User: The target is an ester cyclase from Katanobacteria: MEPEKLKGIIRSYIEAINKNDPRALDGFFAPNLRTHTLPTGYPRGTEGLKTLISTYQKAFTNFKLKVDDIITEGDTVVVLWSATGKHTDDFMGARATGSALSIAGCSVYKISRDGKITDHWNFINQLDVLKQLGVDVEELQRMPAFA

The starting antibody Fv, numbered sequentially along each chain, is: VH: EVQLQESGPSLVKPSQTLSLTCSVTGDSVTSDYWSWIRKFPGNKLEYMGYIDYDEETYYHPSLKSRISITRDTSKNQYYLQLNSVTTEDTATYYCASVNKYVWGAGTTVTVSS VL: DIVLTQSPATLSVTPGDSVSLSCRASQSGGMTVHWYQQKSHESPRLLIKYDKYLESGIPSRFSGSGSGTDFTLSINSVETEDFGMYFCQQLYMYPWTFGGGTKLEIK

Advisor: All structures and changes in binding discussed here are computed predictions, not experimental observations.

User: The first mutant is light-chain G30→A. This CDR-L1 glycine only grazes target T55, K58 and D90 through M92. What does a methyl group do?

Advisor: The modelled interface deteriorates, so the starting design stays. The alanine packs against target T55 and F91 and makes a backbone hydrogen bond with D90, but light-chain G29 loses its backbone bond with M92. The loop may need glycine's flexibility to sit well here.

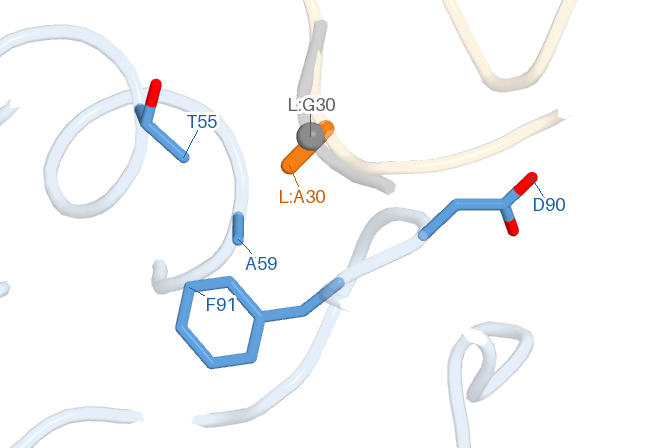
Light-chain G30→A near target T55, A59, D90 and F91, with the old side chain gray, the new one orange and target residues blue. Each close-up shows one of several predicted models, with close polar atoms joined by dashes; the text goes by what most predictions agree on, which may be fewer bonds.

User: What about heavy-chain S31→N, in CDR-H1? The serine hardly reaches target P31 and N32.

Advisor: The modelled interface improves, making this the best design so far. Asparagine packs against target P31, and its extra length probably closes a gap while keeping the position polar.

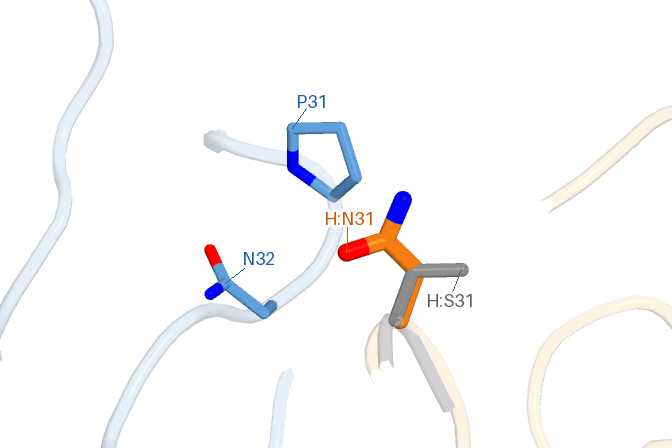
Heavy-chain S31→N beside target P31 and N32.

User: Take heavy-chain Y101→I with light-chain Y53→R. In CDR-H3, Y101 packs against target E47 and hydrogen-bonds to it. In CDR-L2, Y53 bonds to the backbone of target N20 and lies across D21, P22 and R23.

Advisor: The pair is predicted to be harmful and is dropped. Isoleucine nearly loses touch with target E47. Arginine keeps the N20 bond and forms a salt bridge with D21, but leaves P22 and brings its positive charge close to R23. Heavy-chain Y33 also loses a bond to the target R44 backbone, though other heavy-chain contacts appear at L33 and T46. Either substitution could be responsible.

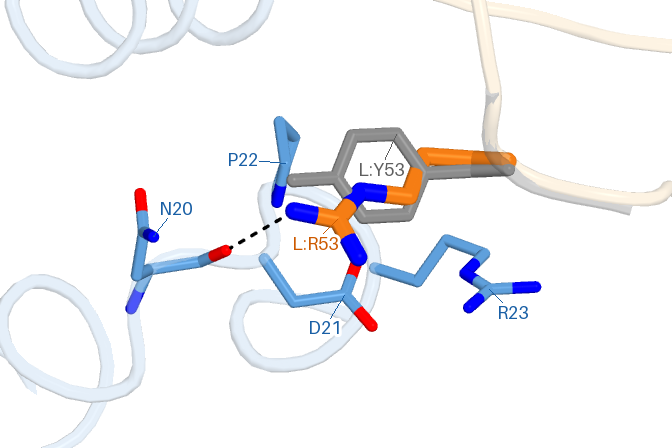
Light-chain Y53→R with target N20, D21, P22 and R23.

User: How does light-chain M93→L fare? This CDR-L3 methionine rests on target P144.

Advisor: The modelled interface deteriorates, and methionine stays. Leucine packs against target Y42 instead. Heavy-chain contacts form at target G45 and L33, but heavy-chain Y101 stops packing on E47 and light-chain L91 leaves P43. The shorter, branched side chain may shift how the whole antibody sits.

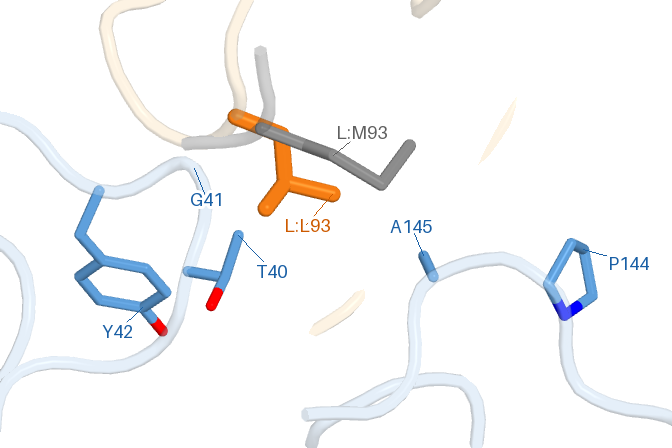
Light-chain M93→L among target T40, G41, Y42, P144 and A145.

User: Suppose light-chain Y53→R is paired with light-chain T32→Y. Y53 covers target N20 through R23, while T32, in CDR-L1, just brushes S54 and K58.

Advisor: This is predicted to be very harmful, so neither is kept. The new tyrosine packs against target S54 and K58, but light-chain Y50 loses its packing on K50, and light-chain L91 its packing on P43. Arginine again leaves target P22 and sits near R23, now without the salt bridge. The bulky ring may displace its neighbours, although its effect cannot be separated from the arginine's.

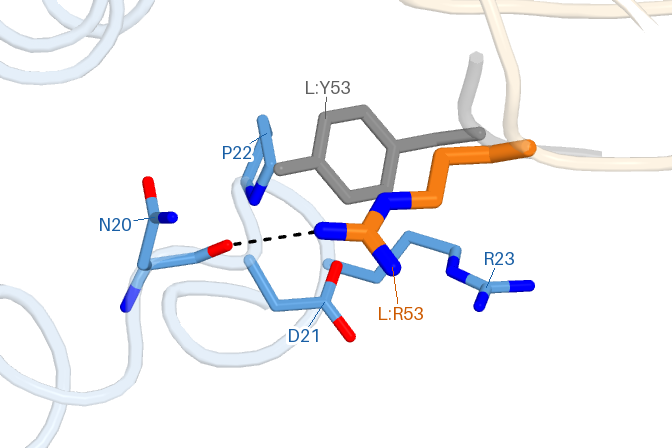
Light-chain Y53→R near target N20, D21, P22 and R23.

User: And light-chain Y50→R with light-chain L91→A? Y50, in CDR-L2, packs against target P22, E47, K50 and S54 and hydrogen-bonds to E47. L91, in CDR-L3, sits on target P43.

Advisor: The modelled interface deteriorates sharply, and both are discarded. Arginine forms a salt bridge with target E47, but lies near the positive K50 and gives up P22. Alanine scarcely reaches P43, and light-chain Y53 loses its packing on target R23. A new charge pair probably cannot repay so much lost packing.

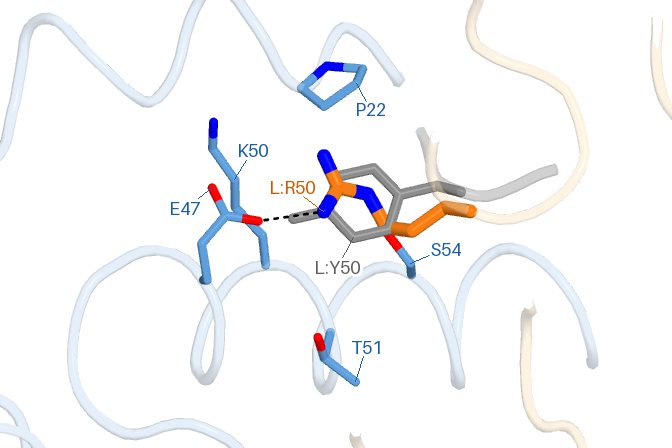
Light-chain Y50→R against target P22, E47, K50, T51 and S54.

User: Consider heavy-chain D54→Y with light-chain D51→H. These aspartates, in CDR-H2 and CDR-L2, form salt bridges with target R34 and K58, respectively.

Advisor: Together they are predicted to be strongly harmful, so the aspartates remain. The mutant cannot be placed reliably on the target, which leaves its contacts unknown. Removing the negative partners of these basic residues is a plausible cause, but one substitution could matter more than the other.

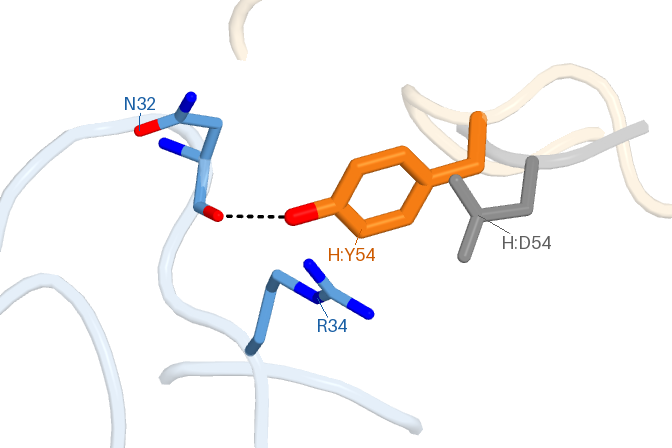
Heavy-chain D54→Y with target N32 and R34.

User: What happens with heavy-chain V98→I and N99→Y, both in CDR-H3? V98 lightly touches target P43 and E47, while N99 packs against E47 and hydrogen-bonds to its backbone.

Advisor: The modelled interface deteriorates greatly, and the pair is set aside. Isoleucine now packs against target E47, while tyrosine moves to T46, packing there and bonding to its backbone. Heavy-chain Y33 and E56 gain packing on target G45 and R44. The lost E47 backbone bond, or crowding in the loop, may outweigh these gains.

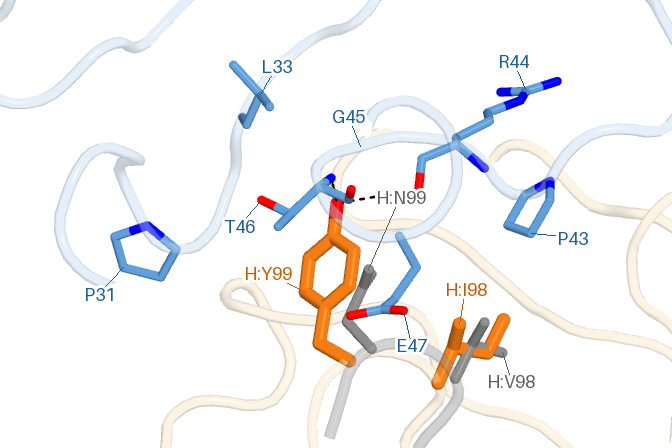
Heavy-chain V98→I and N99→Y near target P31, L33 and P43 through E47.

User: How about light-chain S28→P and G29→P in CDR-L1? S28 hydrogen-bonds to target D90, and G29 makes a backbone bond with target M92.

Advisor: The prolines are predicted to be very harmful and are not carried forward. No dependable binding arrangement emerges. Proline has neither a hydroxyl nor a backbone NH and restricts the backbone, so adjacent prolines may keep this loop from fitting the target.

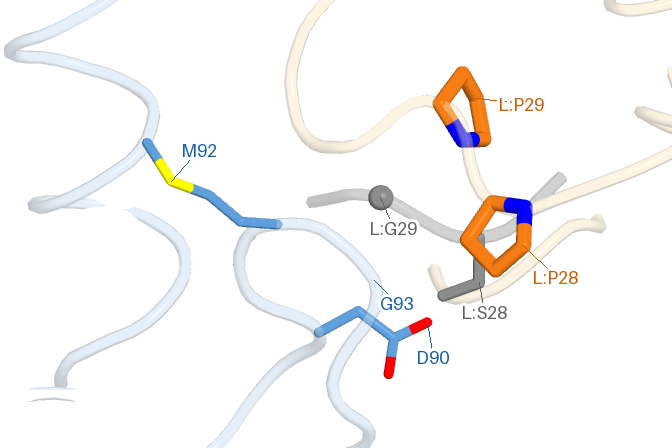
Light-chain S28→P and G29→P by target D90, M92 and G93.

User: Another mutant combines light-chain S28→T and Y53→F. S28 bonds to target D90, and Y53 bonds to the N20 backbone while packing on D21 through R23.

Advisor: The pair is predicted to be helpful, and joins heavy-chain N31 in the best design so far. Threonine trades the D90 bond for packing on target P144. Phenylalanine keeps D21 and P22 but loses the N20 bond and the R23 packing. Nonpolar contact with the target's prolines may be worth more than those hydrogen bonds, though neither substitution can be credited alone.

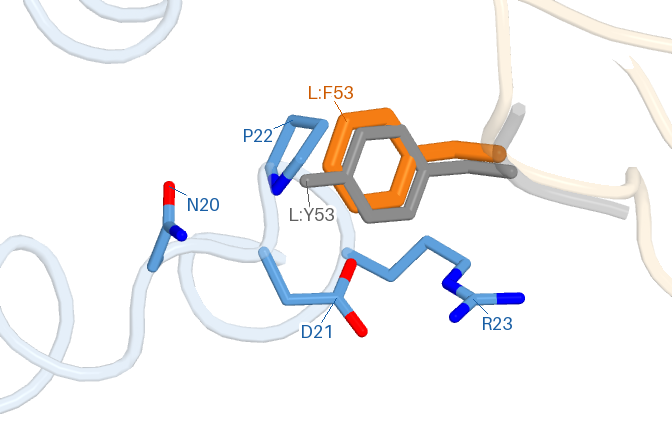
Light-chain Y53→F over target N20, D21, P22 and R23.

User: What of heavy-chain D52→G with light-chain F53→L? D52, in CDR-H2, forms a salt bridge with target R44, and F53 packs against target D21 and P22.

Advisor: This is predicted to be harmless but brings no gain, so the best design so far stands. Glycine makes no lasting contact, and leucine packs against target P22 and R23. Light-chain Y94 gains target T40, while light-chain L54 loses its backbone bond to R23. Unless opposing effects cancel, that salt bridge seems dispensable and leucine can stand in for the ring.

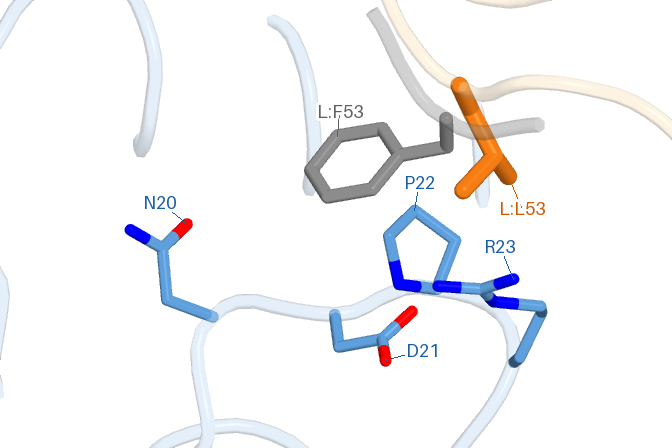
Light-chain F53→L beside target N20, D21, P22 and R23.

User: Now take light-chain T32→S and Y94→F. T32 only skims target K58, and Y94, in CDR-L3, packs against target G41.

Advisor: The modelled interface improves, and both enter the best design so far. Serine still only skims target K58, and phenylalanine has little contact with G41, so their own contacts do not explain it. The benefit may be indirect, since light-chain Y50 gains a hydrogen bond to target T51 and light-chain F53 gains packing on R23.

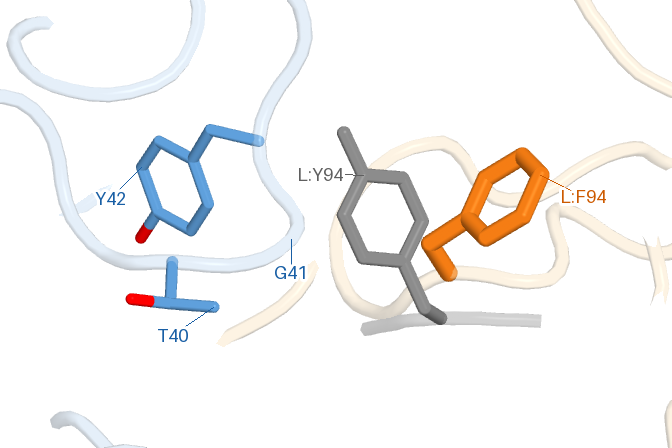
Light-chain Y94→F near target T40, G41 and Y42.

User: What does heavy-chain N99→L do alone? The asparagine packs against target E47 and bonds to its backbone.

Advisor: It is predicted to be harmful, so asparagine stays. Leucine packs against target T46 and E47, but its side chain cannot hydrogen-bond. Heavy-chain Y101 loses its packing on E47, light-chain K49 its salt bridge, and light-chain Y50 its bond to the E47 backbone. New links from heavy-chain D54 to target R44 and light-chain T28 to D90 apparently do not compensate. As the tyrosine mutant also suggests, a small polar residue here probably helps organise the contacts around E47.

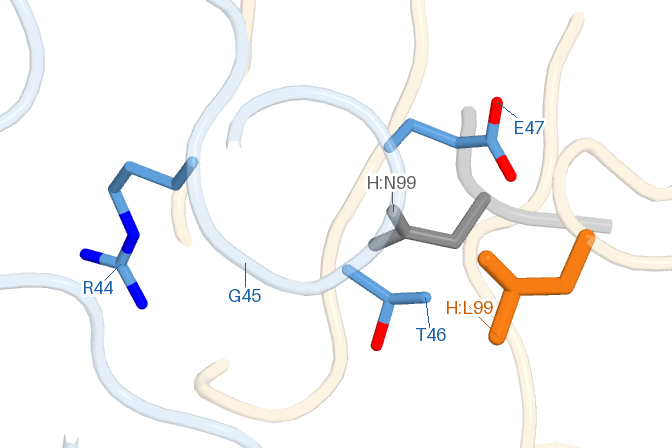
Heavy-chain N99→L with target R44, G45, T46 and E47.

User: And light-chain F94→Y, restoring the hydroxyl? The phenylalanine is only in faint contact with target G41.

Advisor: The reversal is predicted to be harmless, with no real change, and phenylalanine is retained. Tyrosine packs against target T40 and G41 without evident benefit. This suggests that the earlier gain came mainly from light-chain T32→S, perhaps because a smaller side chain lets its neighbours settle.

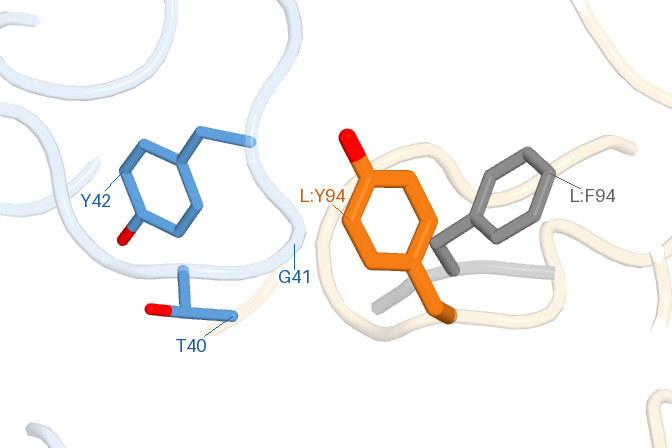
Light-chain F94→Y next to target T40, G41 and Y42.

User: Which design is best overall?

Advisor: The one carrying heavy-chain S31→N and light-chain S28→T, T32→S, Y53→F and Y94→F. Its modelled interface is confidently placed and greatly improved over the start.

Its sequence is: VH: EVQLQESGPSLVKPSQTLSLTCSVTGDSVTNDYWSWIRKFPGNKLEYMGYIDYDEETYYHPSLKSRISITRDTSKNQYYLQLNSVTTEDTATYYCASVNKYVWGAGTTVTVSS VL: DIVLTQSPATLSVTPGDSVSLSCRASQTGGMSVHWYQQKSHESPRLLIKYDKFLESGIPSRFSGSGSGTDFTLSINSVETEDFGMYFCQQLYMFPWTFGGGTKLEIK

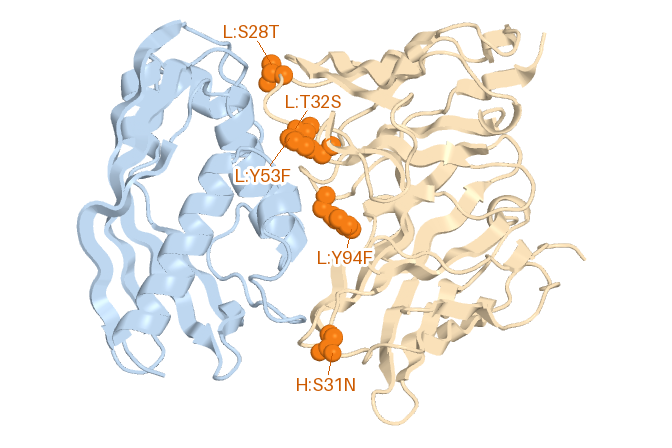
The whole final complex, with the target pale blue, the binder pale orange and side chains that differ from the start as orange spheres.

User: What does this target want from a binder?

Advisor: The predictions favor surrounding target E47 with polar partners: heavy-chain N99 and Y101, and light-chain K49 and Y50, whose ring also spans P22, K50, T51 and S54. They favor nonpolar packing on the target's prolines, with light-chain F53, or perhaps leucine, on P22, L91 on P43 and M93 on P144. Heavy-chain N31 covers target P31, while light-chain Y92 and W96 hold the G41 to P43 loop.

Acidic residues at heavy-chain 54 and light-chain 51 appear worth keeping opposite target R34 and K58. CDR-L1 seems to do best with glycines at light-chain 29 and 30 and a small residue at 32, while light-chain 94 accepts phenylalanine or tyrosine.

The predictions disfavor leucine at heavy-chain 99 or light-chain 93, and alanine at light-chain 30. On the weaker evidence of paired substitutions, they also argue against arginine facing target R23 or K50, prolines at light-chain 28 and 29, and bulky rings at light-chain 32 or heavy-chain 99.